# Mutating a nanobody against a Bacteroidota/Chlorobiota translation initiation factor

Target, a translation initiation factor from the Bacteroidota/Chlorobiota group (possibly a single domain): MVSKSHLDAMVTLKVRFEKKGRRGKGVTVVSGFHHTREDLESLARKLKSTCGAGGTVKNETIEIQGDHREKVKALLADMGFNVGK

Starting nanobody, numbered sequentially along the chain: QVQLVETGGGLVQAGGSLRLSCVASGGTDLIFYMGWFRQAPGKERDFVAGILLDTGFAYYQDSVKGRFTISRDNAKNTVYLQMNSLKPEDTAVYYCKAIAPDEDDPRIVSPVWGRGTLVTVSS

This is the structural model for those sequences.
Amino acid sequence: MVSKSHLDAMVTLKVRFEKKGRRGKGVTVVSGFHHTREDLESLARKLKSTCGAGGTVKNETIEIQGDHREKVKALLADMGFNVGK
Amino acid sequence: QVQLVETGGGLVQAGGSLRLSCVASGGTDLIFYMGWFRQAPGKERDFVAGILLDTGFAYYQDSVKGRFTISRDNAKNTVYLQMNSLKPEDTAVYYCKAIAPDEDDPRIVSPVWGRGTLVTVSS
Repeated sequence: MVSKSHLDAMVTLKVRFEKKGRRGKGVTVVSGFHHTREDLESLARKLKSTCGAGGTVKNETIEIQGDHREKVKALLADMGFNVGK
Repeated sequence: QVQLVETGGGLVQAGGSLRLSCVASGGTDLIFYMGWFRQAPGKERDFVAGILLDTGFAYYQDSVKGRFTISRDNAKNTVYLQMNSLKPEDTAVYYCKAIAPDEDDPRIVSPVWGRGTLVTVSS
């Protein structure tokens, strides 16, 4: 059996906004993944392209520059992921 | 423009297997996601399995994990759903879904659905 599936198979992803430093800017953070870095980088490229923004994969999360919570949630739901409230 | 055609549905006994195919045609170069959803009578359309076409990253609804496998053949613009150990509750119309960005504005993404293929699992 898959050893990490007890929490992390189709676990609910979380999408939040974190303010970063000064200028009132921030990042949209997607968390809840238990997949390889390569898989996350593929998904991150699609999220960045859809949001028209920069971003990176960091510590099993995806960060997208700016507040793109609604667009990110919508795309992830279209792809069949469970997305938390 | 993108069109999806599902095949492989049919009647099968519980415990049996089926392999569904979804062939994409039209402007397929931009498709980055393909997935399977299903709709049982009286229920909403539910996610089954998805795959990212560039890496082959696949993920599944918990109820099918270990029994179903999604795979891709990018040269044929095709994804498959291998369904093993089928149960009566797997009875549904299975729909293929693709997601591609717009050719002119990559921030616009549009899902496309196939017409579906019926899978009936008898006890």

All structures and binding effects here are computed, not measured.

## Y33F, F57N, I99V and V109A

Here Y33F, F57N, I99V and V109A together sharply lower predicted binding. In CDR1, Phe33 still rests on target Met79 but lacks the hydroxyl that bonded to its backbone. In CDR2, Asn57 trades packing on target His35 and Asp39 for a hydrogen bond to Asp39. In CDR3, Val99 largely withdraws from target Leu75, Asp78 and Met79, and Ala109 leaves target Thr50. All four side chains shrink, so lost packing is a plausible cause, though none can be singled out.

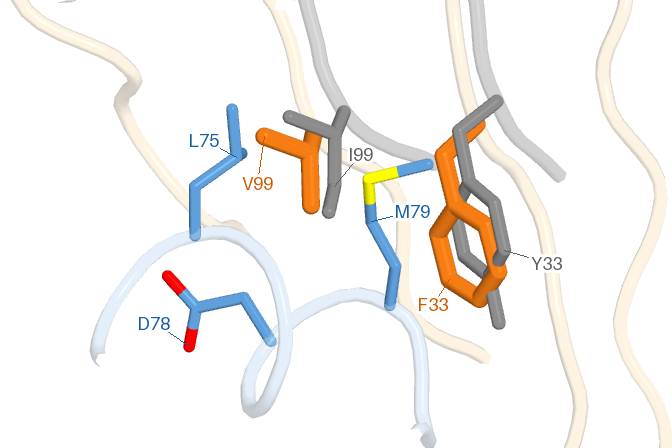
I99V and Y33F near target Leu75, Asp78 and Met79, with old side chains gray, new ones orange and target residues blue. In every panel, a dashed line is a polar contact in that particular model; the text counts only contacts that most of the models share.

## Y33I

Y33I, compared with the working design (still the starting sequence), produces looser predicted binding. Isoleucine keeps the contact with target Met79 but loses the hydrogen bond to its backbone, and binder Ile99 comes off target Leu75. Either the missing bond or the smaller, branched shape could be responsible.

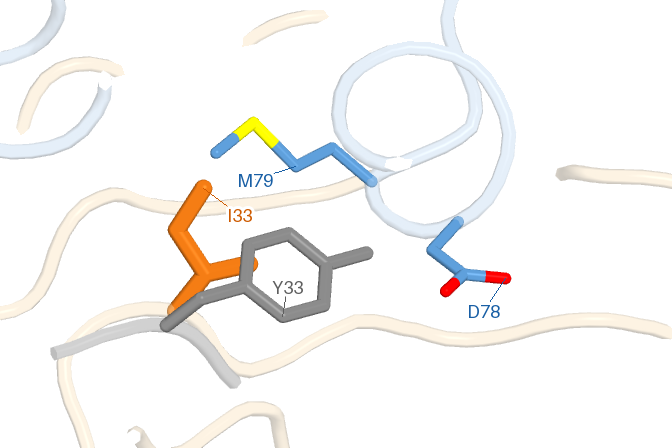
Y33I beside target Asp78 and Met79.

## F57W and P106D

For the binder carrying F57W and P106D, predicted association is on par with the working design. Trp57 keeps the packing on target His35 and Asp39, adds Leu43 and Phe81, and hydrogen bonds to His35. Position 106 in CDR3 only grazes target Ser49 and Thr50 with either residue. Binder Asp54 loses its salt bridge to target Lys46, which may offset the gains, and neither mutation is kept.

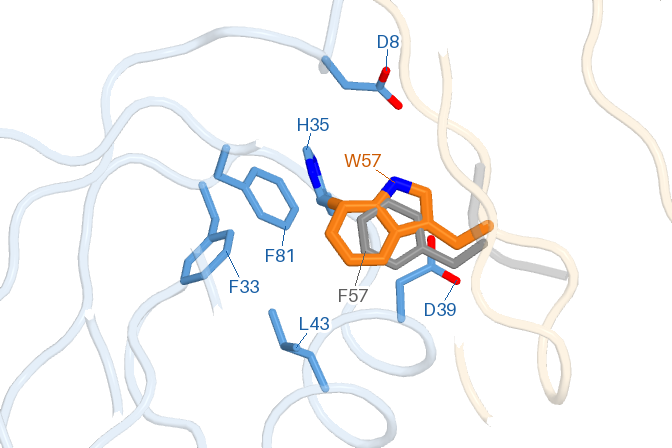
F57W among target Phe33, His35, Asp39, Leu43 and Phe81.

## K97F

The prediction for K97F is that binding is down. Lys97 in CDR3 holds target Asp78 twice, through a salt bridge and a hydrogen bond to its backbone. Phenylalanine can make neither and hardly reaches the target, which suggests that this acidic spot needs a polar partner.

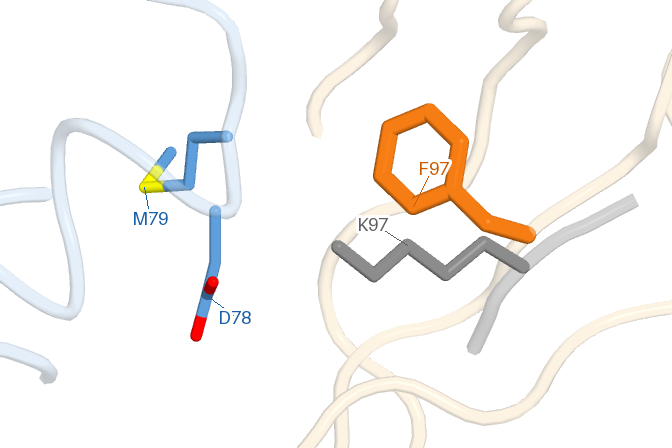
K97F next to target Asp78 and Met79.

## T55V and P111I

Here T55V and P111I raise predicted binding, and both enter the working design. Val55 in CDR2 sits on target Ser42 as threonine did, with a methyl replacing the hydroxyl. Ile111 in CDR3 packs against target Asp78, which proline only brushed. Binder Phe32 and Leu52 also gain contact with target Met79. Snugger packing around that helix may explain the gain, but the credit belongs to the pair.

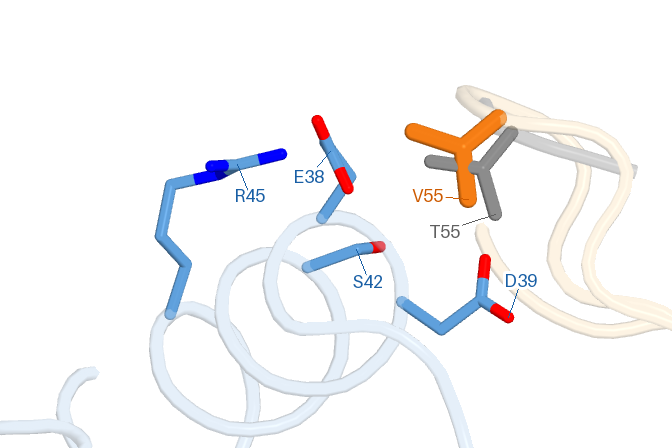
T55V with target Glu38, Asp39, Ser42 and Arg45.

## Y59V

Y59V produces predicted binding equivalent to the working design. Tyr59 in CDR2 hydrogen bonds to the backbone of target Met79 and packs on Met79 and Phe81, whereas valine keeps only the Phe81 contact. The tyrosine's hydrogen bond therefore looks dispensable, although with nothing gained, Tyr59 stays.

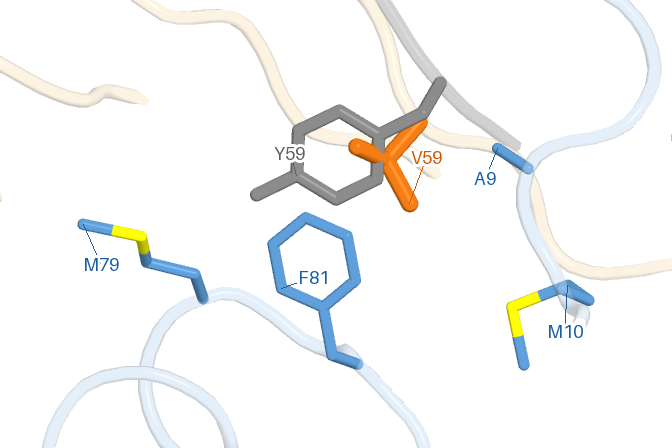
Y59V near target Met10, Met79 and Phe81.

## K97H

With K97H, predicted association is disfavored relative to the working design. Histidine preserves the hydrogen bond to the backbone of target Asp78 but loses the salt bridge. Since histidine is shorter than lysine and mostly uncharged at neutral pH, this points to the charge pair as the valuable part.

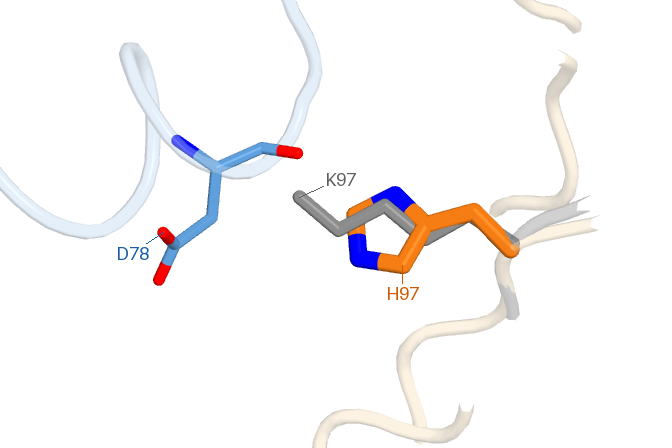
K97H facing target Asp78.

## F32L and D54E

For F32L with D54E, the computed call is that binding is down. Leu32 in CDR1 keeps phenylalanine's contact with target Lys46 but loses Met79. Glu54 in CDR2 retains the hydrogen bond to target Ser42 and the salt bridge to Arg45, and pairs with Lys46 as well. The contacts don't clearly explain the drop, and either mutation could be responsible.

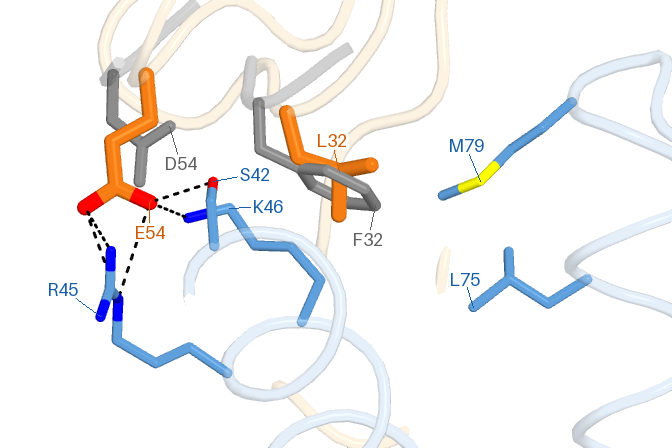
D54E and F32L with target Ser42, Arg45, Lys46 and Met79.

## Y33W and I111K

Here Y33W and I111K keep predicted binding steady, and neither is carried forward. Trp33 packs on target Met79 without tyrosine's hydrogen bond. Lys111 keeps isoleucine's packing on target Asp78 and adds a salt bridge to it. A gain and a loss could be cancelling, or both changes could be neutral.

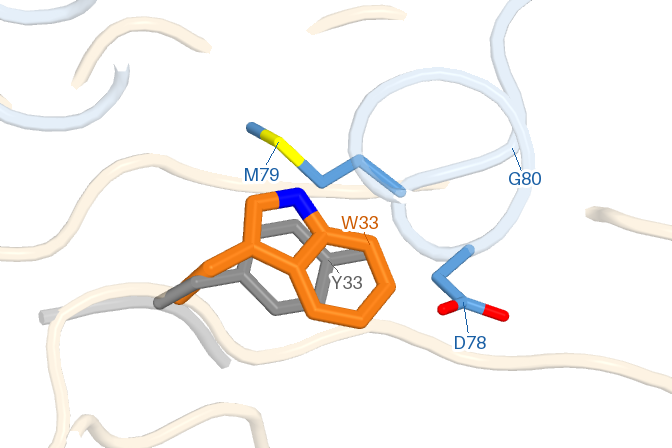
Y33W against target Asp78, Met79 and Gly80.

## Y33W

Y33W alone produces predicted binding equivalent to the working design, so Tyr33 stays. The hydrogen bond to target Met79 again disappears while the packing remains. Tryptophan is tolerated where isoleucine is not, so a broad aromatic face may matter more than that bond. By comparison with the previous variant, the extra salt bridge from binder Lys111 seems to add little.

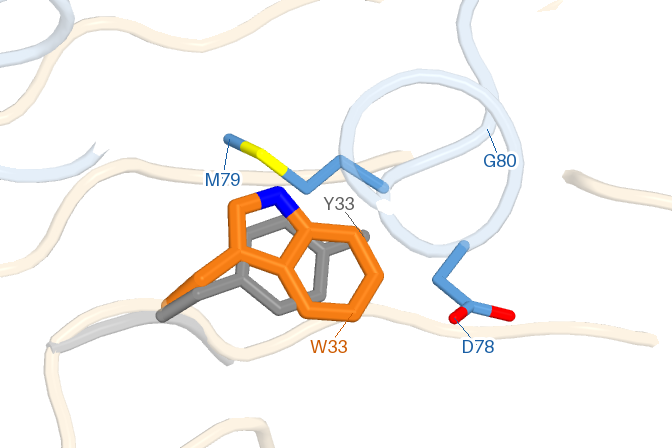
Y33W on its own, beside target Asp78, Met79 and Gly80.

## F32L and F57Y

For the binder carrying F32L and F57Y, association is predicted to be disfavored. Tyr57 packs on target His35 and Asp39 as phenylalanine did, and its hydroxyl finds no partner on the target. Leu32 keeps target Lys46 but loses Met79, as does binder Leu52 lose its Met79 contact. F32L now appears in two weaker variants, but never alone, so its role is uncertain.

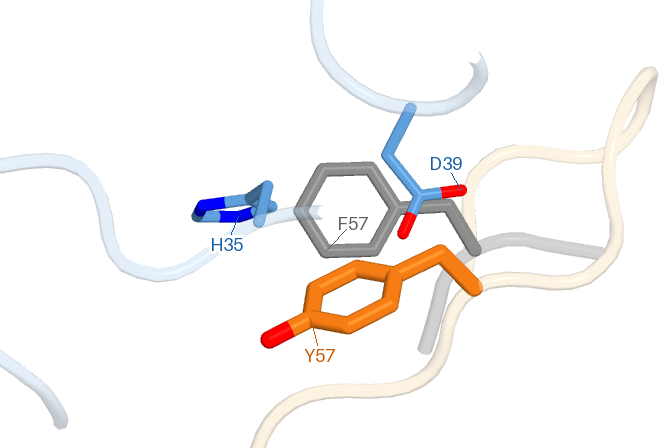
F57Y beside target His35 and Asp39.

## P106Y

The prediction for P106Y is that binding is flat. Tyrosine packs on target Ser49, which proline only skims. With aspartate also tolerated in an earlier pair, this looks like an undemanding edge position, and Pro106 stays.

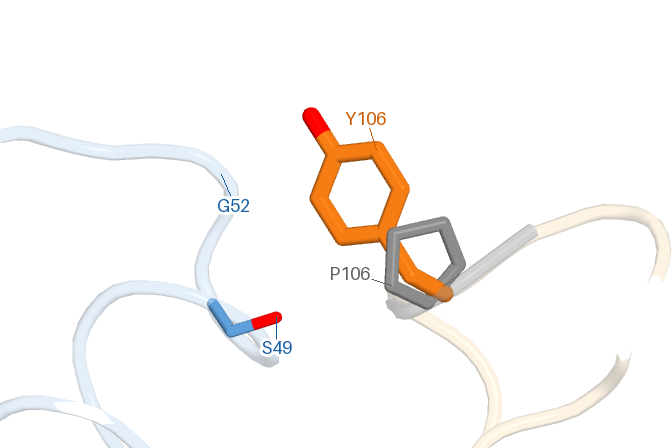
P106Y near target Ser49 and Gly52.

## I99W

Here I99W greatly lowers predicted binding. Ile99 fits against Leu75, Asp78 and Met79 on one target helix. Tryptophan keeps Met79 but leaves the other two and reaches Lys46 on another helix. Binder Phe32 and Leu52 lose target Met79, and framework Phe47 loses target Met10. The ring is probably too bulky for this space and disturbs the surrounding fit.

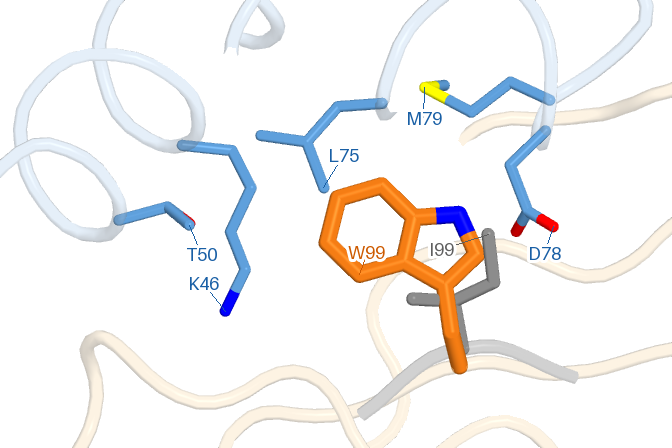
I99W among target Lys46, Thr50, Leu75, Asp78 and Met79.

## F32V

F32V produces predicted binding equivalent to the working design and is not adopted. Valine keeps the contact with target Lys46 and gives up Met79, while binder Leu52 picks up Lys46. The ring at position 32 thus seems optional. Leucine loses the same contact, so that loss alone is a poor explanation for the F32L variants.

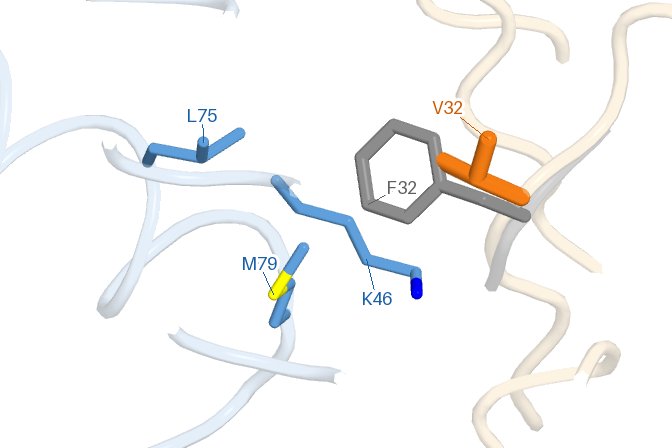
F32V with target Lys46, Leu75 and Met79.

## F57W, A58T, P101F and D105N

With F57W, A58T, P101F and D105N, predicted association is favored over the working design, and all four are carried forward. Phe101 in CDR3 packs on target Lys46, Ser49 and Thr50, where proline made no steady contact. Trp57 extends from target His35 and Asp39 to Phe33, Leu40, Leu43 and Phe81, and hydrogen bonds to His35. Thr58 just brushes target Leu7, and position 105 stays out of steady contact. Binder Tyr60 also gains a backbone hydrogen bond with target Met10.

Since F57W brought no gain alongside P106D, the new surface covered by Phe101 is an appealing explanation, but this variant does not isolate it.

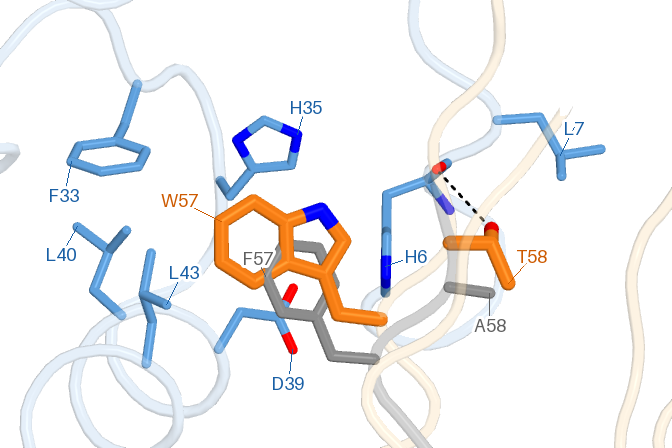
F57W and A58T near target Leu7, Phe33, His35, Asp39, Leu40 and Leu43.

## Y59R and K97L

For Y59R with K97L, the computed call is that binding is down. Arg59 stays on target Phe81 and shifts its hydrogen bond from the backbone of Met79 to that of Gly80. Leu97 loses both polar links to target Asp78. The drop fits the other Lys97 replacements, though Arg59 may contribute.

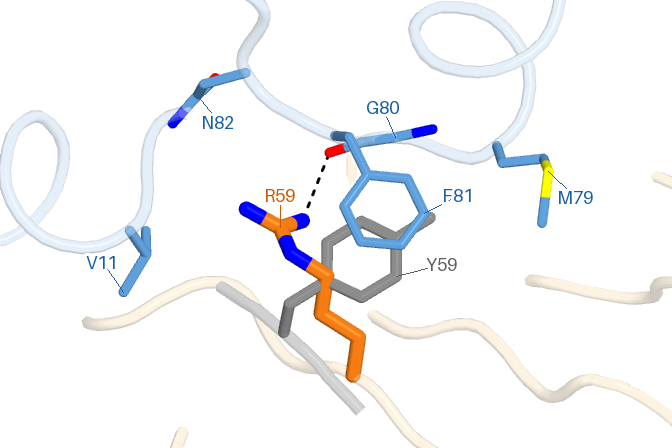
Y59R with target Met79, Gly80 and Phe81.

## F32W and Y33D

Here F32W and Y33D sharply lower predicted binding, and the model cannot place the nanobody reliably enough to read new contacts. Previously, Phe32 lay on target Lys46 and Tyr33 on target Met79. Aspartate would put a negative charge by that hydrophobic methionine and near target Asp78, while tryptophan might crowd its neighbors. Both explanations are conjecture.

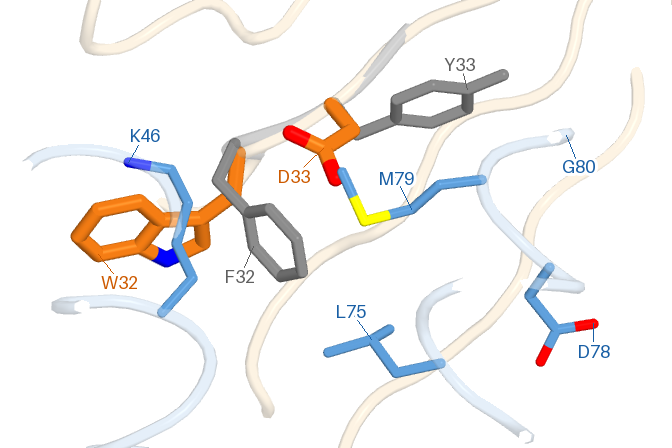
Y33D and F32W laid onto the working design's pose, near target Lys46, Asp78 and Met79.

## D54N

D54N, compared with the working design, produces looser predicted binding. Asp54 hydrogen bonds to target Ser42 and forms salt bridges with Arg45 and Lys46. Asparagine is nearly the same size but neutral, and only a faint contact with Lys46 survives. This suggests that the basic patch needs a negative charge, although the weaker variant containing Glu54 shows that keeping one is no guarantee.

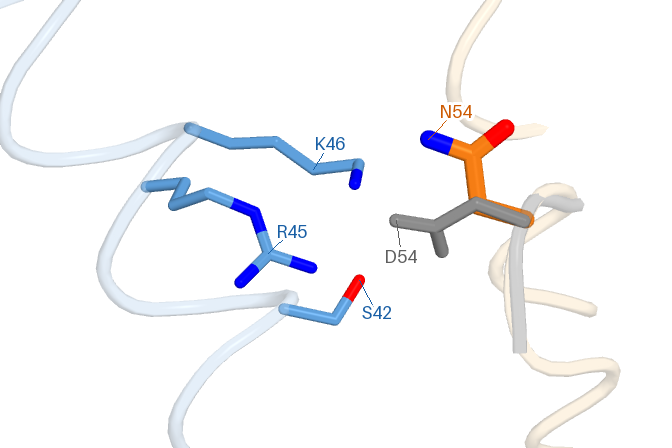
D54N facing target Ser42, Arg45 and Lys46.

## W57M

For the binder carrying W57M, predicted association is favored, and this becomes the working design. Methionine keeps the packing on target His35 and Asp39 but gives up tryptophan's other contacts, including its hydrogen bond. Binder Thr58 gains a backbone hydrogen bond to target His35 and Leu52 settles on target Ser42, while Tyr60 loses its bond to target Met10. A flexible side chain may let CDR2 seat better, even though it touches less itself.

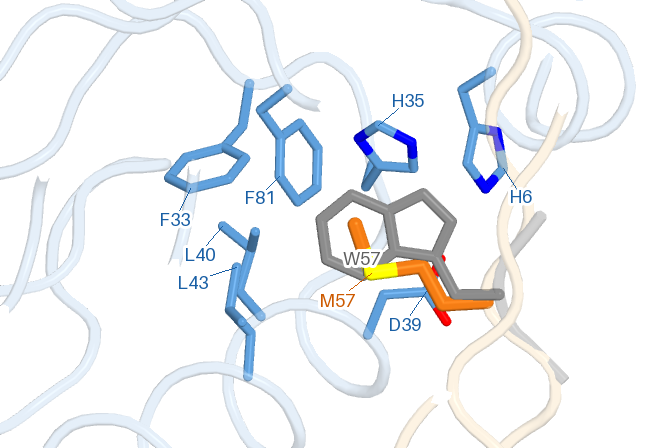
W57M among target Phe33, His35, Asp39, Leu40, Leu43 and Phe81.

## The resulting design

The best design carries T55V, F57M, A58T, P101F, D105N and P111I. It is predicted to bind far better than the starting nanobody, with a confidently modelled interface.

Final sequence: QVQLVETGGGLVQAGGSLRLSCVASGGTDLIFYMGWFRQAPGKERDFVAGILLDVGMTYYQDSVKGRFTISRDNAKNTVYLQMNSLKPEDTAVYYCKAIAFDEDNPRIVSIVWGRGTLVTVSS

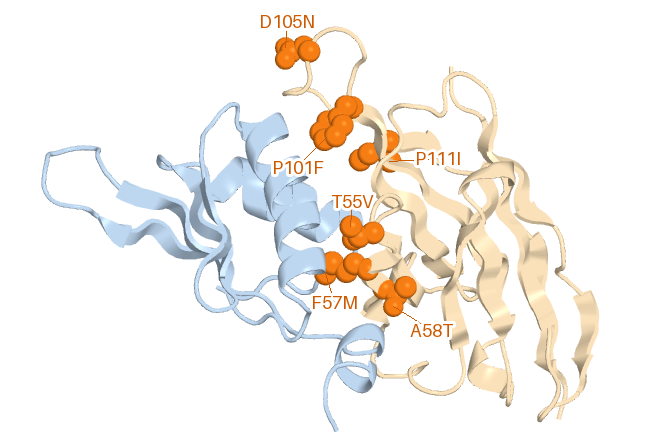
The whole final complex, with the target pale blue, the binder pale orange and side chains that differ from the start as orange spheres.

## What this target wants from a binder

The predictions favor two charged anchors: binder Lys97 against target Asp78, and binder Asp54 against target Ser42, Arg45 and Lys46. Every variant that neutralizes either one is predicted to bind more weakly.

They also favor close hydrophobic packing around target Met79. Binder position 99 suits a medium aliphatic side chain, isoleucine, and position 33 suits a large aromatic, tyrosine or tryptophan. Binder Leu52 and Tyr59 add to this patch, while framework Phe37 and Phe47 cover target Gly80 in the adjoining loop.

Around that core, the predictions prefer methionine to tryptophan at binder position 57, against target His35 and Asp39. Val55 on target Ser42, Phe101 on target Lys46, Ser49 and Thr50, and Ile111 on target Asp78 all belong to favored combinations, without individual proof. There is some latitude in the binder, with Val32, Val59 and Tyr106 each tolerated.

The modelled results argue against great bulk at binder position 99, isoleucine at 33, the Trp32 and Asp33 pair, and shrinking several contact residues at once. They also caution against picking a residue just because it makes more contacts.